Side-chain substitutions in a nanobody directed at a bacterial monooxygenase

The target was an antibiotic biosynthesis monooxygenase from Streptosporangiales, or possibly one domain of it. The site was a largely helical surface and an adjoining loop, where hydrophobic side chains lay among serines and arginines.

Target sequence: MVVITRFTVSLGGEDAFVARAEAAVEAMARRPGFRGSRIGRAADDPQLWTVVTEWEGPGAYRRALSNFDVRVAAVPLLSEARNEPSAFEVVARRDAADEQAGAGGGAPGSGGSAV

Starting nanobody sequence: EVQLVESGGGLVQPGGSLRLSCAASGFTLARYEMSWVRQAPGKGLEWIGRIWLQVFITYNPSLKSLVTISRDNSKNTLYLQMNSLRAEDTATYYCARTDYFYDDSGNVHSAFAYWGQGTTVTVSS

A model of the two together, with the target as the first chain:
């Protein structure tokens, strides 16, 4: 599962937003089933920011949202996101390593390559 | 004061569609897990689905194809769209807010702490 939350951040408020977003992600990162995160800003809109998280599945994300530390550190921020669909099931995935060796000798086949 | 007021119920023919509203006051909807629940006459409560944060929605699998939950944060209002209605969908429909409680052992508990008065949907053949 990939979760993409979008935020409008006022000019001059970027450092405060990043600090809040990093604290939110830190709390979520301690939850079972967390796979990774990205905090980004739109290349063409300096006020459009995103916090992207990846989870084993919707159950892991739902359980993380009920955790006390996540509710204190992350839920207030996430509730301020733009009201758009945020939770996506991964239908297809491709990693930078495009060789798949059945023999397993030199080919990387490990997880952790989600976007 | 926290209040939830459902509306949009009424009489509808089988195969029809209806959109219910849940107006919230005293709190920000986007900060809470909200659910739609229904109760048919003489039956127990049936959970329809929930919405959490920014459009994280989960449905009762048996109802998933018939219902759509949405939220308008600018109006602090939750919606339930119902399609292809059947006589068995006759019920009182409630919106409810989930609150989380943490006991001394650190266990998480949840309850529907606030309910609306309900809005009645009647599907007559």
């Amino acid at each position: 599962m990939v979760v993409i939350t979008r935020f409008t951040v006022s000019l001059g408020g970027e450092d405060a937003f990043v600090a809040r977003a990093e604290a939110a992600v830190e709390a979520m990162a301690r939850r079972p089933g967390f796979r990774g995160s990205r905090i980004g800003r739109a290349a063409d809109d300096p006020q459009l920011w995103t916090v992207v998280t990846e989870w084993e599945g919707p159950g892991a994300y739902r359980r993380a949202l009920s955790n006390f530390d996540v509710r204190v550190a992350a839920v207030p921020l996430l509730s301020e996101a733009r009201n758009e669909p945020s939770a996506f099931e991964v239908v297809a995935r491709r990693d930078a390593a495009d060789e798949q060796a059945g023999a397993g000798g030199g080919a990387p086949g490990s997880g952790g390559s989600a976007v | 004061e926290v209040q939830l007021v459902e509306s949009g119920g009424g009489l509808v023919q089988p195969g029809g569609s209806l959109r219910l509203s849940c107006a919230a006051s005293g709190f920000t909807l986007a900060r809470y897990e909200m659910s739609w629940v229904r109760q048919a006459p003489g039956k127990g409560l049936e959970w329809i689905g929930r919405i959490w944060l920014q459009v994280f929605i989960t449905y009762n699998p048996s109802l998933k194809s018939l219902v759509t939950i949405s939220r308008d944060n600018s109006k602090n209002t939750l919606y339930l769209q119902m399609n292809s209605l059947r006589a068995e969908d006759t019920a009182t429909y409630y919106c409810a807010r989930t609150d989380y409680f943490y006991d001394d052992s650190g266990n998480v508990h949840s309850a529907f702490a606030y309910w609306g008065q309900g809005t009645t949907v009647t599907v007559s053949s």

All structures and binding effects were computed, not measured. Each variant was made from, and compared with, the best design so far, called the reference. Residues are numbered sequentially along each chain, not by an antibody scheme.

1. Phe56Glu replaced a CDR2 ring that lay against target Pro58, Tyr61, Arg62, Leu65 and Ala87. The predicted verdict was a loss, and the starting design remained the reference. The variant could not be placed reliably on the target. A carboxylate was probably a poor match for this largely nonpolar patch, despite the nearby arginine.

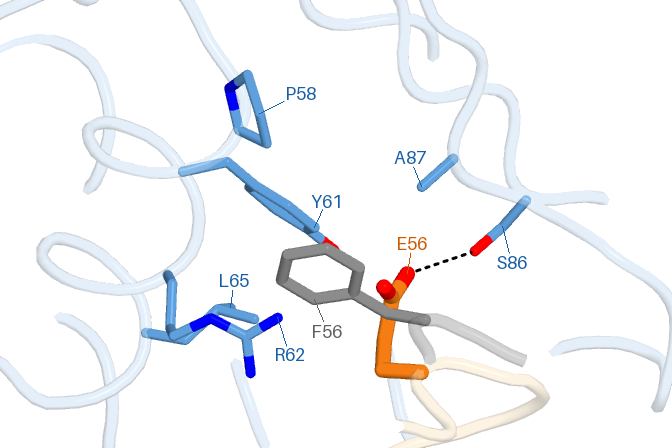
Phe56Glu, with the old side chain in gray, the new in orange, and target Pro58, Tyr61, Arg62 and Leu65 in blue. Here and below, any dashes link polar atoms that lie close in one sampled model; a bond that most other predictions lack is treated as absent in the text.

2. Arg31His was paired with Arg50Gln. In CDR1, Arg31 touched target Pro76 and hydrogen-bonded to Ser79; in CDR2, Arg50 rested against the like-charged target Arg62. With both substitutions, binding was expected to be poorer. No dependable complex emerged, so any relief of charge repulsion was apparently insufficient, though neither change could be blamed alone.

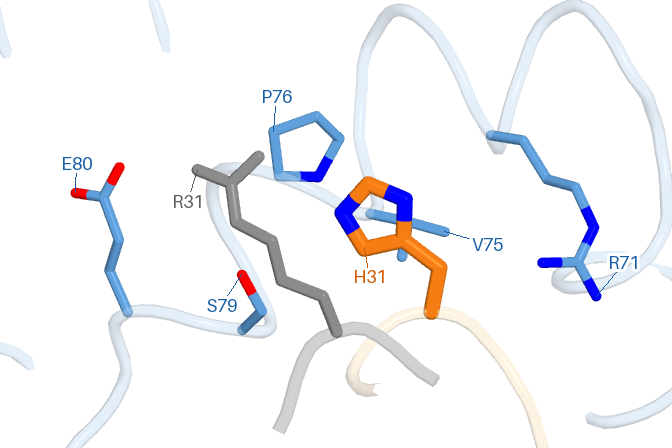
Arg31His beside target Val75, Pro76 and Ser79.

3. Arg50Leu and Tyr100Glu removed the arginine beside target Arg62 and a CDR3 ring lying on target Ser66 and Arg71. The variant showed a loss in predicted affinity. Its binding geometry was uncertain, and the two effects could not be separated.

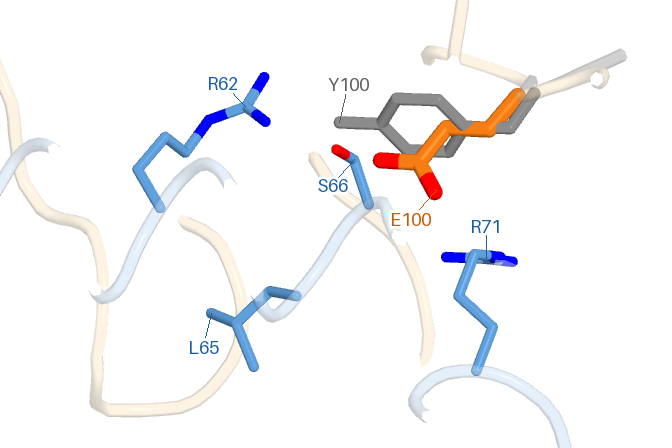
Tyr100Glu, overlaid on the reference pose, near target Ser66 and Arg71.

4. Glu33Ala and Phe56Leu altered the CDR1 residue that formed a salt bridge with target Arg62 and the ring beside target Pro58 and Tyr61. The computed verdict was a loss. No convincing arrangement was found; the missing charge pair, the smaller hydrophobic surface or both may have been responsible.

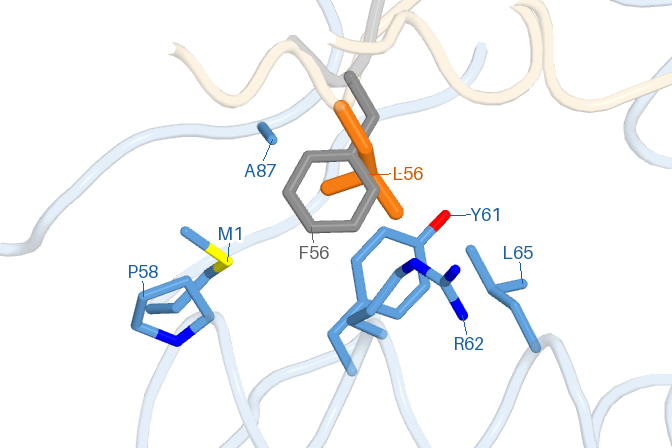
Phe56Leu, overlaid on the reference pose, among target Pro58, Tyr61, Arg62 and Leu65.

5. Arg31Leu changed only the residue that met target Pro76 and Ser79. Binding was predicted to be poorer. The new contacts could not be established, but leucine has no side-chain hydrogen-bond donor, and the reach or polarity of arginine may have mattered.

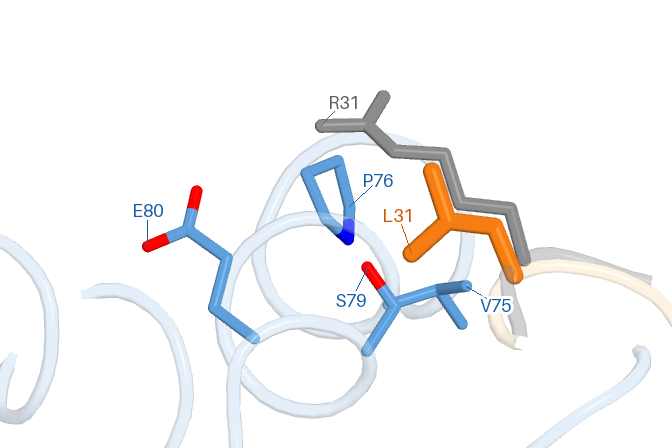
Arg31Leu, superimposed on the reference pose, near target Pro76 and Ser79.

6. Leu53Tyr exchanged an aliphatic CDR2 side chain lodged among target Leu65, Leu78 and Ser79. Modelled affinity fell. The variant had no trustworthy placement, perhaps because a long, rigid phenol fitted poorly where a compact side chain had sat.

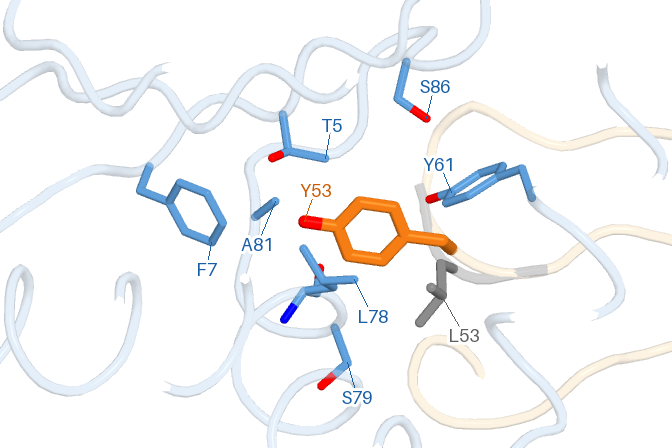
Leu53Tyr, overlaid on the reference pose, with target Tyr61, Leu78 and Ser79.

7. Phe56Lys put a positive charge in place of the ring that covered target Pro58, Tyr61, Arg62, Leu65 and Ala87. The predicted verdict was a loss. The complex was again poorly defined. Since charges of both signs had fared worse, the likely common cause was the loss of nonpolar packing.

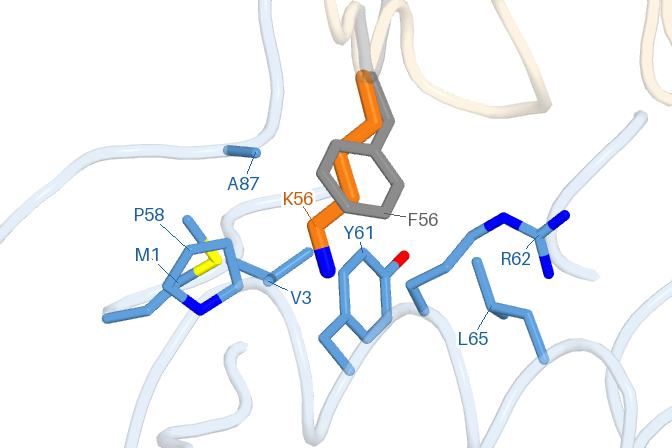
Phe56Lys, superimposed on the reference pose, among target Pro58, Tyr61 and Arg62.

8. Val55Trp enlarged a CDR2 residue resting on Glu84 and Pro85 of the target loop. Binding was expected to be better, and this variant became the reference. The tryptophan lay against target Pro85 and hydrogen-bonded to Asn83, which may explain the gain. Binder Phe56 also reached target Met1, while the binder's framework Arg71 lost a hydrogen bond to target Asn83.

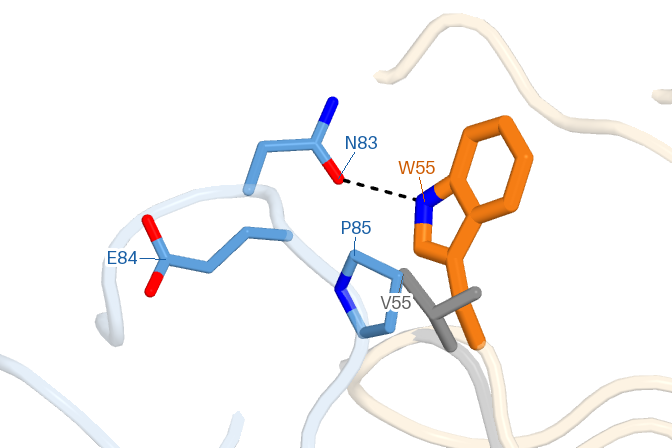
Val55Trp against target Asn83, Glu84 and Pro85.

9. Leu53Ile and Gln54Val changed adjacent CDR2 residues. Leu53 touched target Leu65, Leu78 and Ser79, while Gln54 touched target Ala81 and made hydrogen bonds to Ser86 and the backbone of Leu78. The pair gave a large gain in predicted affinity and was carried forward. Ile53 met target Val75, Leu78 and Ser79, and Val54 settled against target Thr5, Tyr61, Leu78 and Ser86. Compact, β-branched side chains probably suited this partly hydrophobic surface, although neither was tested alone. Among other shifts, the binder's Arg31 backbone gained a hydrogen bond to target Arg71, Trp55 lost its bond to target Asn83, and Phe56 left target Tyr61.

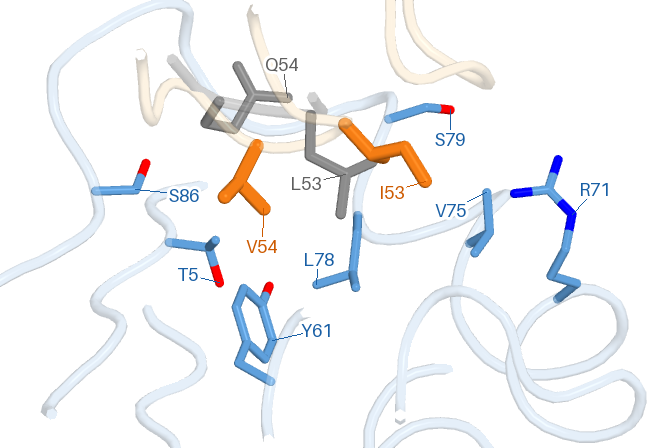
Leu53Ile and Gln54Val with target Thr5, Tyr61, Val75, Leu78, Ser79 and Ser86.

10. Glu33Lys reversed the charge of the salt-bridge partner of target Arg62. The computed verdict was a large loss. No reliable pose was obtained. Lysine would have added a positive charge near both target Arg62 and binder Arg50, probably turning attraction into repulsion.

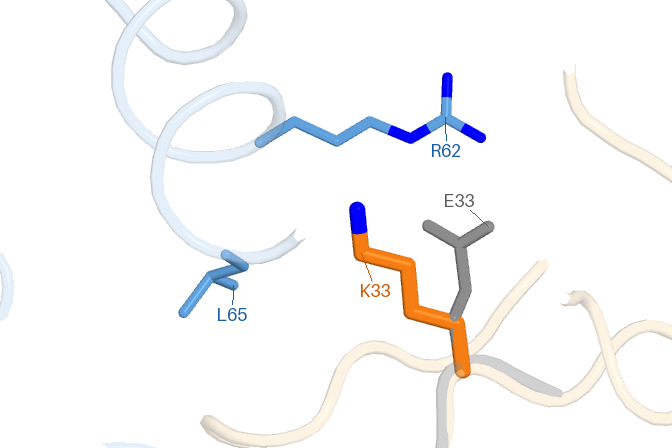
Glu33Lys, overlaid on the reference pose, near target Arg62 and Leu65.

11. Trp52Leu reduced a CDR2 side chain that spanned target Pro58, Tyr61, Arg62 and Leu65. Binding was predicted to be better, and the substitution entered the reference. Leucine kept these contacts except Pro58, and binder Phe56 regained target Tyr61. The smaller residue may have left that ring more room to settle.

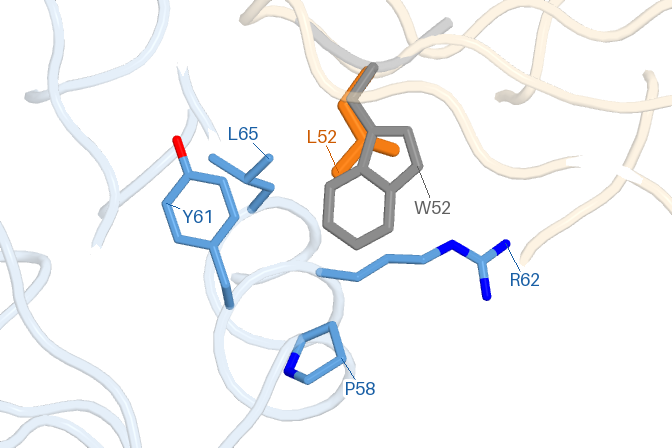
Trp52Leu beside target Pro58, Tyr61, Arg62 and Leu65.

12. Trp55Val was combined with Tyr100Gly. Trp55 lay along target Asn83 to Pro85, with a main-chain hydrogen bond to Ser86, and Tyr100 covered target Ser66 and Arg71. The variant showed a large loss in modelled affinity. Val55 preserved the loop contacts, but Gly100 only grazed target Ser66, and binder Tyr102 lost its hydrogen bond to that residue's backbone. This suggested that the damage lay in CDR3, through lost packing or added flexibility.

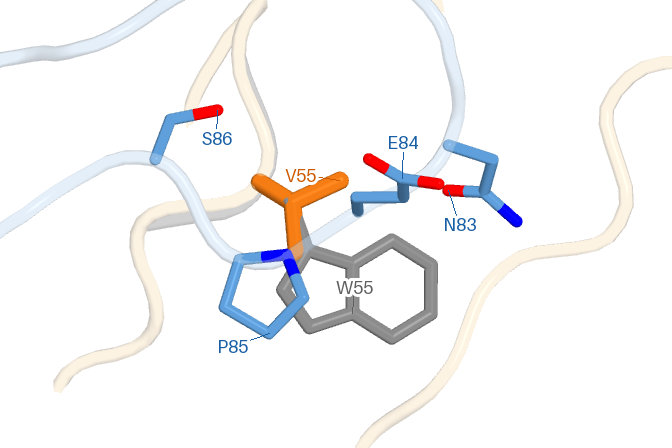
Trp55Val along target Asn83, Glu84, Pro85 and Ser86.

13. Tyr32Gly removed a CDR1 ring that made only marginal contact with target Arg71. The predicted verdict was a large loss. The variant could not be positioned with confidence, and so slight a contact did not explain the result. The tyrosine may have supported the shape of the binder's own loops.

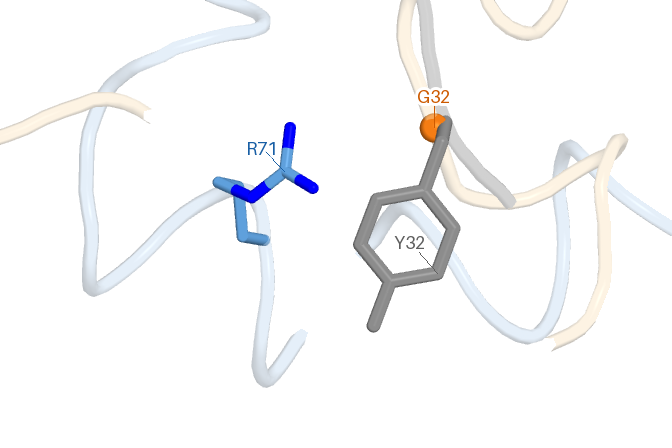
Tyr32Gly near target Arg71.

14. Ala30Gln came with Trp55Val. Ala30, in CDR1, scarcely reached target Ser79, and Trp55 followed the target loop from Asn83 to Ser86. Binding was expected to be better, and both substitutions passed into the reference. Gln30 rested more fully on target Ser79, a possible source of the gain, though it was not tested alone. Val55 kept the loop contacts and the main-chain hydrogen bond, so the earlier advantage of tryptophan may have lapsed once its neighbours changed.

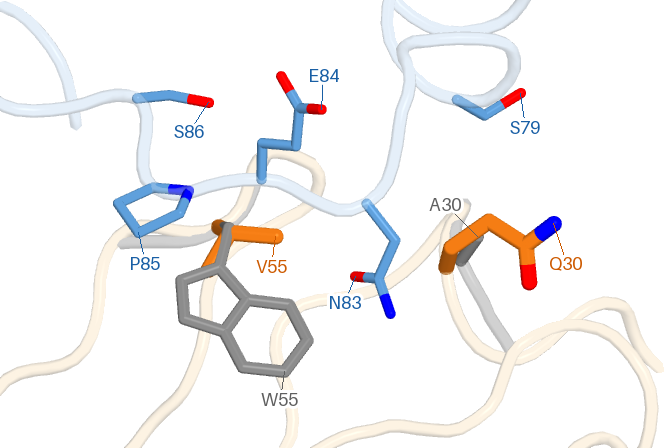
Ala30Gln and Trp55Val with target Ser79 and Asn83 to Ser86.

15. Tyr32Asp and Arg50Trp replaced the ring at the fringe of target Arg71 and the arginine against target Arg62. Computed affinity fell sharply. No credible complex was obtained, although both changes looked favorable by charge alone. Lost support in CDR1 or crowding by the indole could have been the cause.

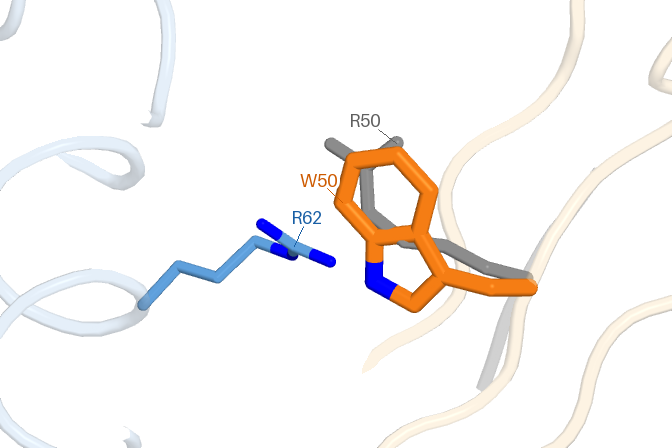
Arg50Trp beside target Arg62.

16. Tyr102Asp exchanged a CDR3 residue that leaned on target Phe68 and hydrogen-bonded to the backbone of Ser66. The predicted verdict was a large loss. Aspartate gave up both interactions for a salt bridge with target Arg71, while binder Arg31 lost its backbone hydrogen bond to that arginine and gained contact with target Ser79. The new charge pair apparently could not replace a ring that supplied both packing and a hydrogen-bond donor.

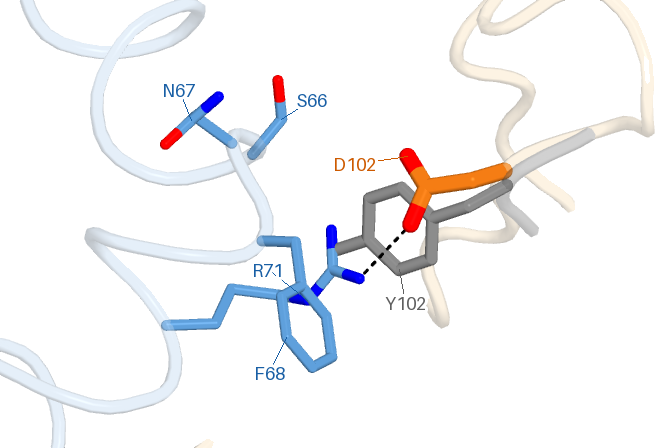
Tyr102Asp with target Ser66, Asn67, Phe68 and Arg71.

17. Val55Leu and Phe56Trp enlarged adjacent residues. Val55 ran along target Asn83 to Ser86, and Phe56 met target Met1, Pro58, Tyr61 and Ala87. Binding was predicted to be much poorer. Trp56 added contact with target Arg62, but Leu55 lacked the main-chain hydrogen bond to target Ser86, and binder Leu52 parted from target Tyr61 and Leu65. The combined bulk probably displaced CDR2.

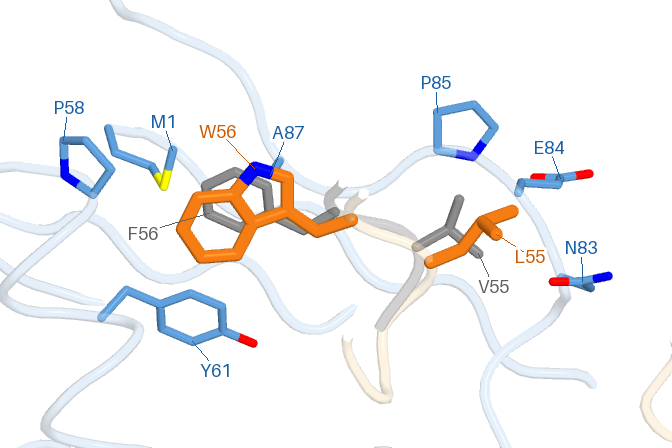
Val55Leu and Phe56Trp with target Met1, Pro58, Tyr61, Pro85 and Ala87.

18. Tyr32Arg replaced the ring that lightly brushed target Arg71. The variant showed a loss in predicted affinity, leaving the reference unchanged. Arg32 brought a like charge close to target Arg71, whose hydrogen bond to the binder's Arg31 backbone disappeared. Binder Gln30 gained hydrogen bonds to the backbones of target Ser79 and Ala81, apparently without compensating. Repulsion may have contributed, but loss of the ring was common to every variant at position 32.

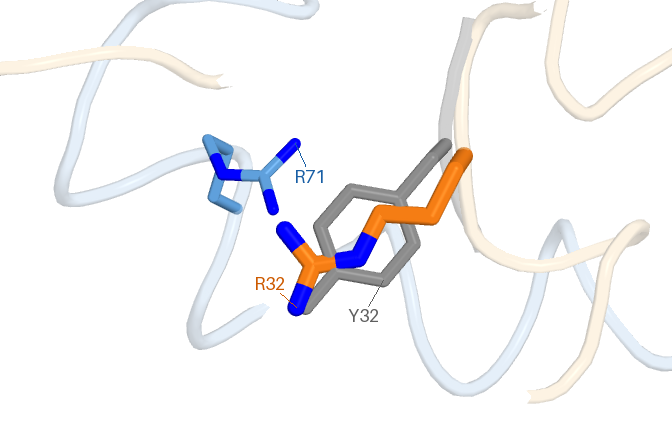
Tyr32Arg near target Arg71.

The best design was variant 14, which was predicted to bind far better than the starting nanobody. It carried Ala30Gln, Trp52Leu, Leu53Ile and Gln54Val, with position 55 back at valine, and its interface was modelled with confidence.

Final nanobody sequence: EVQLVESGGGLVQPGGSLRLSCAASGFTLQRYEMSWVRQAPGKGLEWIGRILIVVFITYNPSLKSLVTISRDNSKNTLYLQMNSLRAEDTATYYCARTDYFYDDSGNVHSAFAYWGQGTTVTVSS

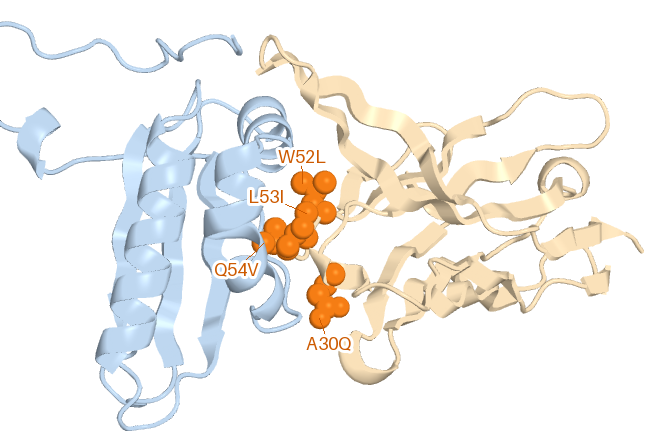
The final complex, with the target in pale blue, the binder in pale orange and the side chains that differ from the start as orange spheres.

The predictions favored a binder built around a compact hydrophobic stretch of CDR2. Leu52 lay against target Tyr61, Arg62 and Leu65, Ile53 and Val54 gathered around target Leu78, and Phe56 covered the patch at target Pro58 and Tyr61. Position 55 accepted valine or tryptophan, both of which could keep a main-chain hydrogen bond to target Ser86.

Around this core, the predictions favored an acidic residue at binder position 33 opposite target Arg62, and tyrosines at 100 and 102 over target Ser66, Phe68 and Arg71. In CDR1, the preferred design placed Gln30 on target Ser79 and Arg31 on target Pro76, and retained Tyr32 despite its scant contact.

The changes to avoid, by the same predictions, were a charge at binder position 56, a positive charge at 33, tyrosine at 53, leucine at 31, joint enlargement of 55 and 56, and removal of the rings at 32, 102 and probably 100. Binder Arg50 was replaced only alongside other substitutions, always with a predicted loss, so its closeness to target Arg62 was not sufficient reason to remove it.